Client: The target is an antitoxin SocA-like Panacea domain-containing protein: MAYSALAVANAFIERAKEGKLAGLTPMKLQKLLFYTQSWHLRERELPLMDDHFARWQYGPVIPSLYHELKSYGSRPVTSLLSNLKPDVEDIVFVTPRIPESDTYAHRLIDRIINKYGKWSGTQLSNLSHEEGTAWALRGADGSAIDWKEMAQLIHPKSRNRE

My starting minibinder is: LRRVRIFDGGEDSGDEPSAEELEEAIAHVLAKMARRLDAFLNADDDDDEDGFGPEEPETEEDLLRFMSLNAFFLRVFIANYLIQLARQ

Co-folded model of the target and the binder:
Amino acid sequence: MAYSALAVANAFIERAKEGKLAGLTPMKLQKLLFYTQSWHLRERELPLMDDHFARWQYGPVIPSLYHELKSYGSRPVTSLLSNLKPDVEDIVFVTPRIPESDTYAHRLIDRIINKYGKWSGTQLSNLSHEEGTAWALRGADGSAIDWKEMAQLIHPKSRNRE
Amino acid sequence: LRRVRIFDGGEDSGDEPSAEELEEAIAHVLAKMARRLDAFLNADDDDDEDGFGPEEPETEEDLLRFMSLNAFFLRVFIANYLIQLARQ
């Protein structure tokens, strides 16, 4: 089953709060989520997150999450993300998380941090723009990035040798 | 009076959240409103990453809708909080 993007984002935010991930700005978080989804699609052929990534000017972005993070500007995200919504007779306050029992998802997130976590949001944005990547197929046209393209075109072949 | 249900990682607080859980929810909503107001008031100053999408400029109407919705949540949380305090 796919998680909400908020649950996966919270897994990264938790690690940032533990000192395992520095400079976790909204742009950096969006890019780490993009690569998490891309590698999950390649390895499992199913999405980790049920949200789509749109081709925006600075790379792939989950639009709903962008709105949730907009208040941070360019500052690091310091609080877990929650849903607040009315539900018939209730108001529901949800802080979604990846359960500890999903060891694969948590290991994947740790691998993403190991691989990309030293890069700034701007550097990851530039990385996502490289020729031969999923985003670069159409550039900044606002379209959703297809899952097959995400799985197949994570990085150009020349970069994979680094 | 509307009921509040709080979930942390899928774990339900039960039918009635504690005063402590309600206090945390109140703090969360207040912080969110404060950040949104700050971002609105300082939109011209800090846009290095803010412009990284095809997003339309935020209007005063957008801000007021956001504040109105969150003020409603805040009123419900505070009412429930005060009831829990009265039971102590």

Where does it sit?

Consultant: Its first strand pairs with the target's strand from I91 to T95. Its helices cover target L84, I91 and F93 and reach toward S71, M27 and W56. Every structure and outcome here comes from computation, with no experimental measurement.

Client: Each round edits the best design so far, the parent sequence. Would V29->Y hurt the binder's grip?

Consultant: Yes, predicted binding weakens sharply. The valine, in the binder's first helix, rests against target L84. The variant has no reliable pose, so it is only an inference that tyrosine is too bulky there.

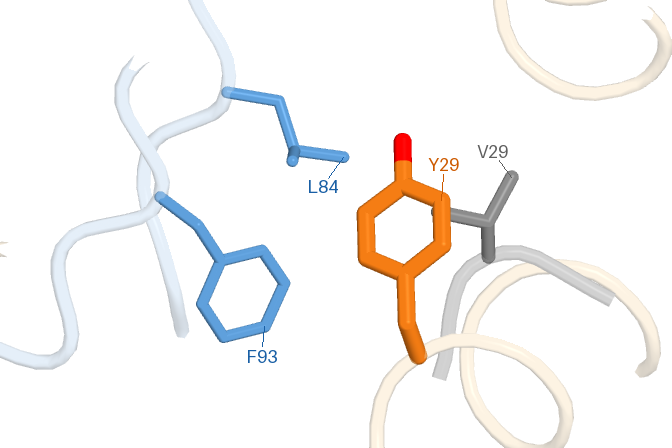
V29->Y overlaid on the parent's pose near target L84 and F93, with the old side chain gray, the new one orange and target residues blue. Dashes in these pictures mark polar contacts in a single prediction; the text follows the consensus of the predictions, so the two can differ.

Client: Is R5->E bad news for binding?

Consultant: Yes, predicted binding suffers badly. This strand arginine lies against target D90 while its backbone hydrogen-bonds to I91 and F93. The variant cannot be placed with confidence, but an acid beside D90 plausibly brings repulsion.

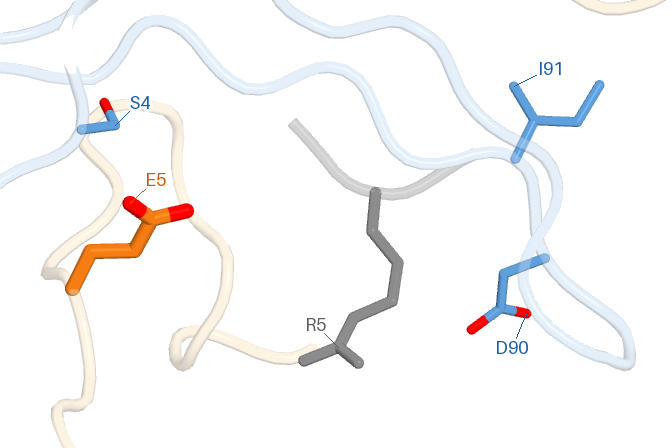
R5->E overlaid on the parent's pose near target S4, D90 and I91.

Client: Does binding survive A39->W, D50->T and F73->V intact?

Consultant: Yes, it is predicted to hold about level, and the parent sequence stays. In the first helix, W39 adds target G73 to alanine's contact with S71. In the second, T50 loses aspartate's contact with G73. In the third, the smaller V73 keeps target L84 but releases P86 and I91. Gains and losses may cancel.

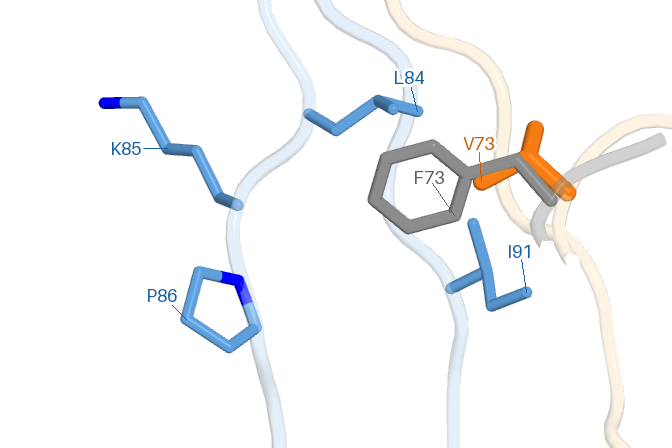
F73->V with target L84, K85, P86 and I91.

Client: How do K32->D, D45->E, G53->M and E55->Q alter the interaction?

Consultant: They enhance it in the prediction, giving a new parent sequence. Before, binder K32 grazes target E68 and S82, G53 grazes W56, and E55 grazes W56 and H67. Afterward, none of the four positions holds a steady contact, so the contacts leave the gain unexplained.

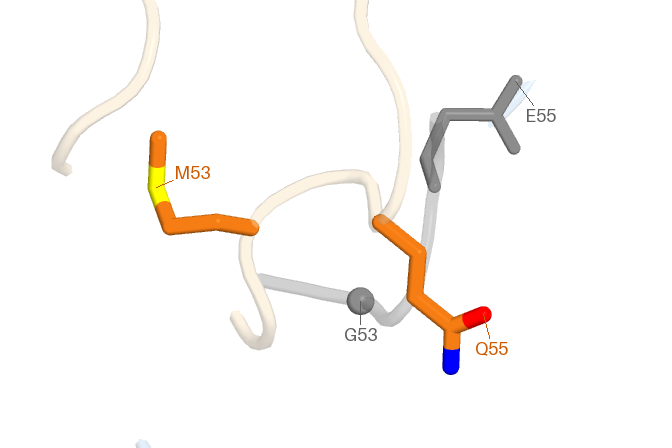
E55->Q and G53->M, with the old binder overlaid on the new pose and no target residue near enough to draw.

Client: Is the version with D38->L, D50->S and F73->Y a better binder than the parent sequence?

Consultant: No, it is predicted to be far poorer. In the parent, binder D38 forms a salt bridge with target R75, D50 meets M27, and F73 covers L84 through P86 plus I91. Leucine cannot make that bridge, but with three swaps and no trustworthy pose, the cause stays open.

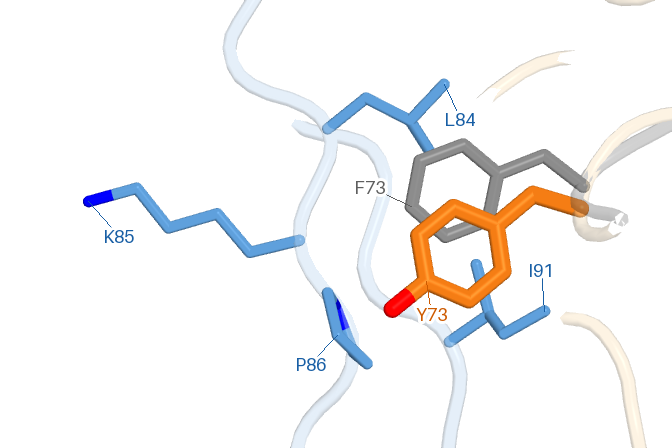
F73->Y overlaid on the parent's pose near target L84, K85, P86 and I91.

Client: Would P54->N hurt the grip?

Consultant: No, it should improve it, and this becomes the parent sequence. The second-helix proline has no steady contact, and asparagine only brushes target Y66. However, the pose shifts: binder D32 and E49 gain hydrogen bonds to target S71 and T25, and binder R36 reaches S71, while A39 and F52 each lose a contact. Removing proline may let the backbone settle differently.

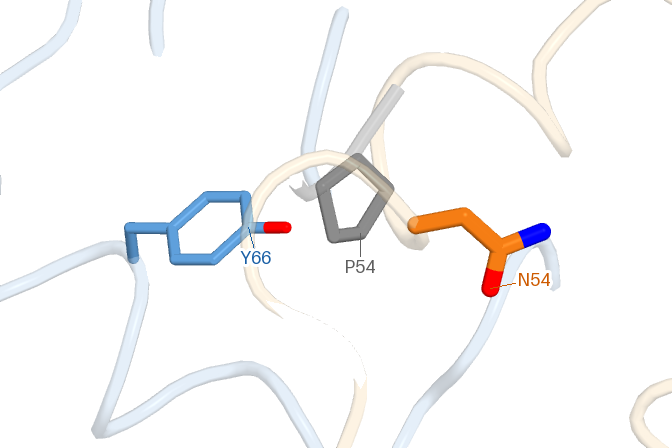
P54->N near target Y66, with the old binder overlaid on the new pose.

Client: Is G51->K bad news?

Consultant: No, predicted binding rises, and the swap is kept. Glycine in the second helix hardly reaches target Y58, whereas lysine lies against it, probably using its long hydrocarbon stem. Binder D48 also gains target Y58 and T122, and binder M53 gains Y66.

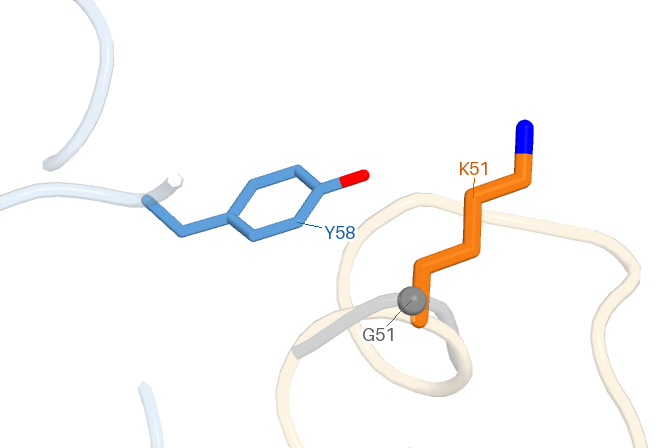
G51->K with target Y58.

Client: Does binding survive F7->I and A25->I intact?

Consultant: Yes, it improves in the prediction, and both carry forward. Binder I7 keeps phenylalanine's contacts with target V92 and V94 and its backbone bonds to F93 and T95. In the first helix, I25 meets target F93 as alanine does. Isoleucine favors strands and offers more nonpolar surface than alanine, so either swap could help. Binder E56 also gains target H67, while binder I6 leaves F93.

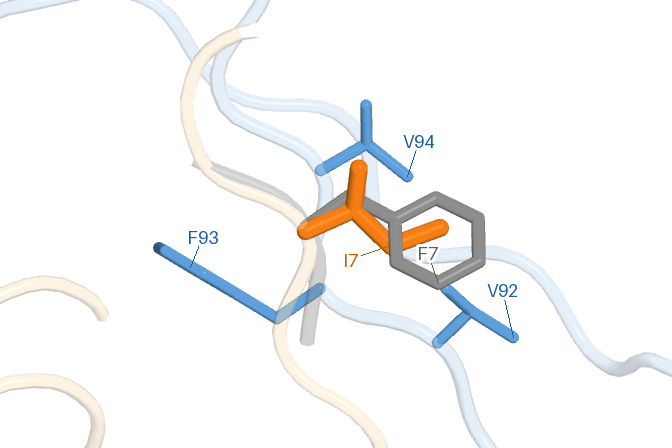
F7->I with target V92, F93 and V94.

Client: How does E56->P alter the interaction?

Consultant: The predicted interaction is diminished. This loop glutamate touches target W56, Y66 and H67, hydrogen-bonds to H67, and makes backbone bonds with Y66 and K70. Proline merely skims K70. Its lack of both a backbone NH and a polar tip probably undoes that network.

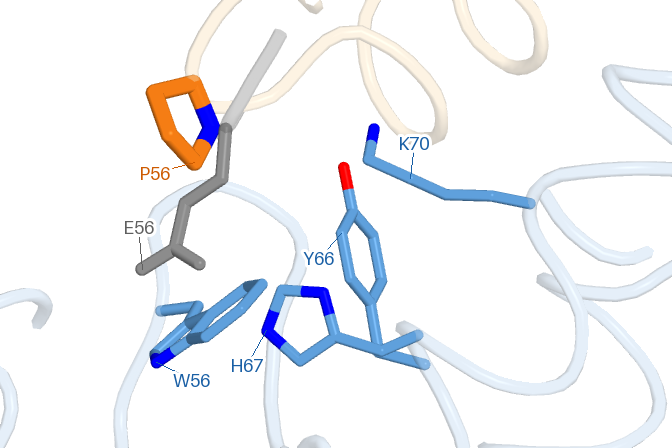
E56->P with target W56, Y66, H67 and K70.

Client: Does the version with R36->I and E56->S beat the parent sequence?

Consultant: No, it is expected to bind far worse. Binder S56 keeps the backbone bonds and target Y66 but loses W56 and H67. In the first helix, I36 keeps target S71 but loses arginine's contact with K70, and binder D32's bond to S71 disappears. Shorter reach at either position could be responsible.

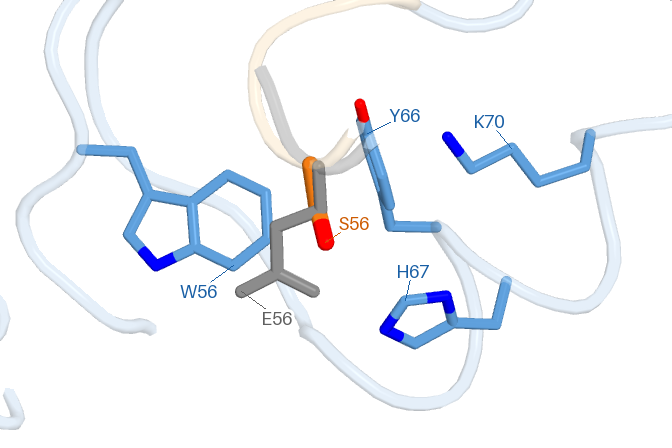
E56->S with target W56, Y66, H67 and K70.

Client: Would R5->K hurt the grip?

Consultant: No, predicted binding holds steady, so the parent sequence stands. Lysine keeps the backbone pairing with target I91 and F93 but loses arginine's D90 contact and its present salt bridge to D87. That bridge seems dispensable. Given the glutamate result, charge near these acids may matter more.

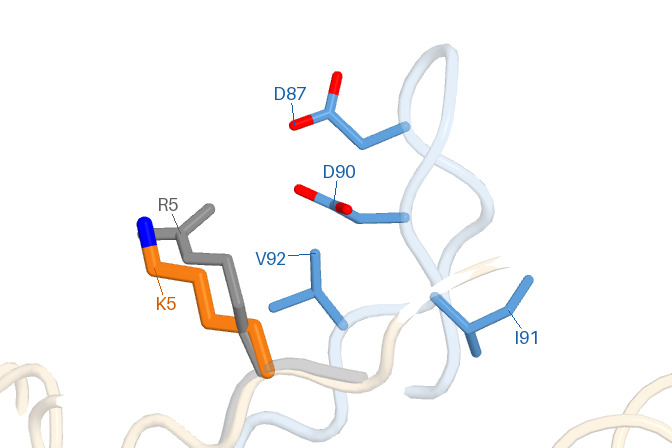
R5->K with target D87, D90, I91 and V92.

Client: Are D32->E, D48->G, K51->Q and F72->Q bad news?

Consultant: Yes, predicted binding drops steeply. Binder E32 still bonds to target S71, and Q51 still meets Y58. But G48 gives up target Y58 and T122, and Q72, in the third helix, gives up I91. Those losses are the likelier causes, though neither is isolated.

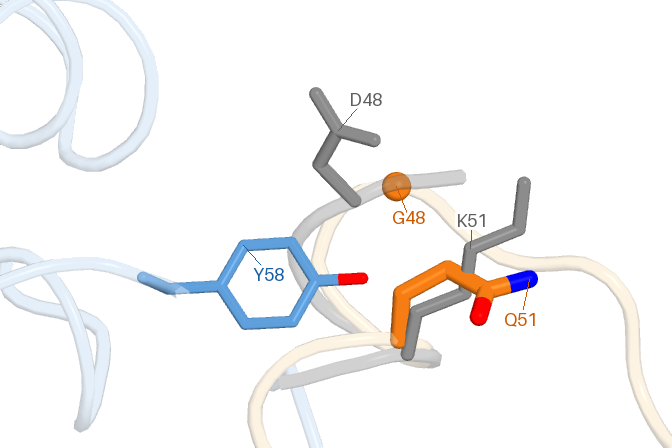
D48->G and K51->Q near target Y58, with the old binder overlaid on the new pose.

Client: Does binding survive R36->W intact?

Consultant: No, it weakens greatly in the prediction. Tryptophan touches target K70 and S71 just as arginine does, and although binder E56 loses target Y66, other contacts appear. The contacts hardly explain so large a drop. Together with the isoleucine round, it suggests a preference for a flexible, polar side chain.

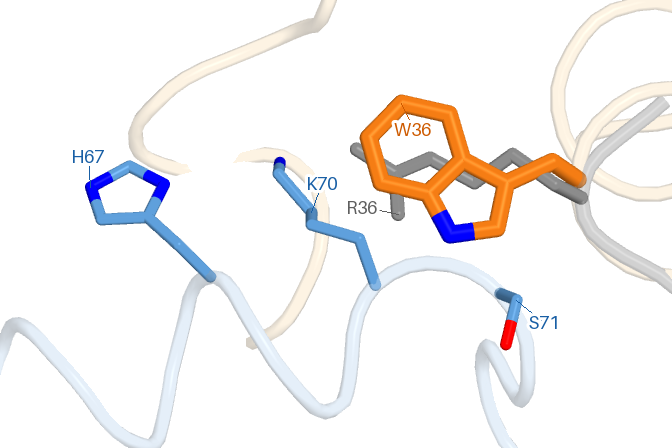
R36->W with target H67, K70 and S71.

Client: How do H28->Y, F73->Y and F77->L alter the interaction?

Consultant: Predicted binding is enhanced, making this the parent sequence. In the first helix, Y28 keeps histidine's contact with target F93 and adds S82, hydrogen-bonding to its backbone. Binder Y73 keeps target L84 and I91 and adds a bond to L84's backbone, while L77 mostly withdraws from both. The hydroxyls may explain the gain, and F73->Y alone seems unlikely to account for its earlier round's decline.

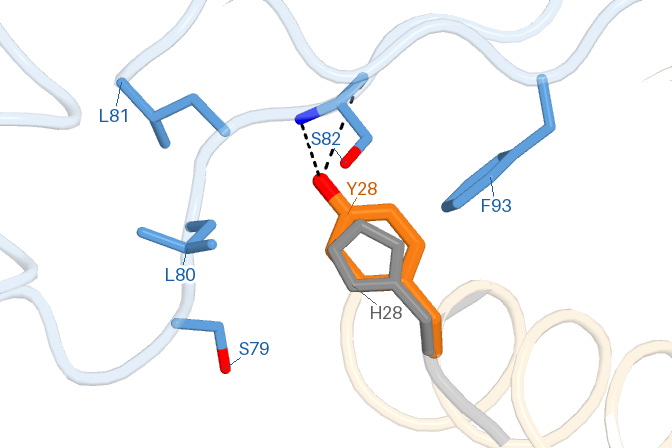
H28->Y with target S79, L80, L81, S82 and F93.

Client: Is the version with D47->S and E49->D better than the parent sequence?

Consultant: No, they are predicted to be on par, and the parent stays. Binder D49 preserves glutamate's hydrogen bond to target T25 and contact with M27, and adds S74. Loop position 47 goes from no steady contact to brushing target S74. Either acid seems to serve at 49.

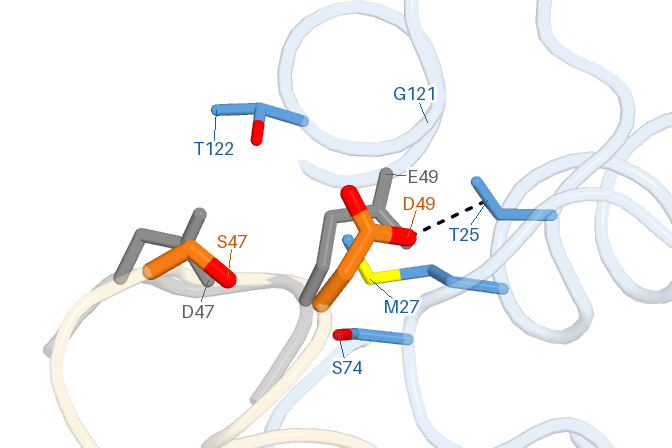
E49->D and D47->S with target T25, M27, S74, G121 and T122.

Client: Would I25->L, Y28->F, D48->N and Y73->F hurt the grip?

Consultant: Yes, predicted binding weakens. Binder L25 still meets target F93, while N48 keeps T122 but loses Y58. Both phenylalanines retain their packing, and F73 adds target K85 and P86, but the bonds to the S82 and L84 backbones vanish. That supports a role for the hydroxyls without isolating it.

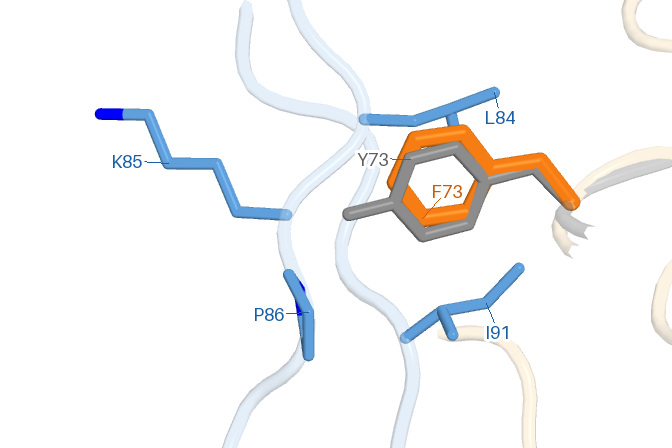
Y73->F with target L84, K85, P86 and I91.

Client: Which design is best overall?

Consultant: The one from the H28->Y, F73->Y and F77->L round, with a confidently modelled interface and far better predicted binding than the start: LRRVRIIDGGEDSGDEPSAEELEEIIAYVLADMARRLDAFLNADEDDDEDKFMNQEPETEEDLLRFMSLNAFYLRVLIANYLIQLARQ

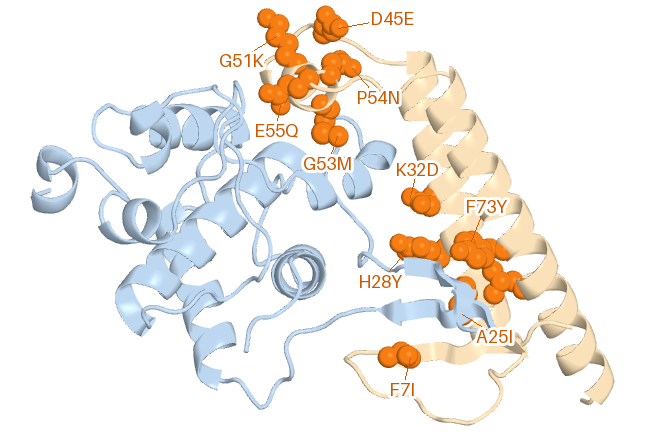
The final complex, with the target pale blue, the binder pale orange and side chains that differ from the start as orange spheres.

Client: What does this target want from a binder?

Consultant: The predictions favor a strand paired with target I91 to T95, with arginine or lysine at binder position 5 and a hydrophobic residue at 7. Around target L84, I91 and F93, they favor nonpolar side chains such as binder I25 and V76, plus tyrosines at 28 and 73 that can bond to the target's backbone.

Near target K70, S71 and R75, the favored design uses polar, charged residues: binder D32, R36 and D38. Binder D48 and K51 meet target Y58, an acid at 49 bonds to T25, F52 and M53 cover P26 and Y66, and E56 ties into Y66, H67 and K70.

Among binder positions, the predictions argue against tyrosine at 29, glutamate at 5, tryptophan at 36 and proline at 54 or 56. Stripping the side chains at 38, 48 or 72 of their contacts also looks risky, though that evidence comes only from combined swaps.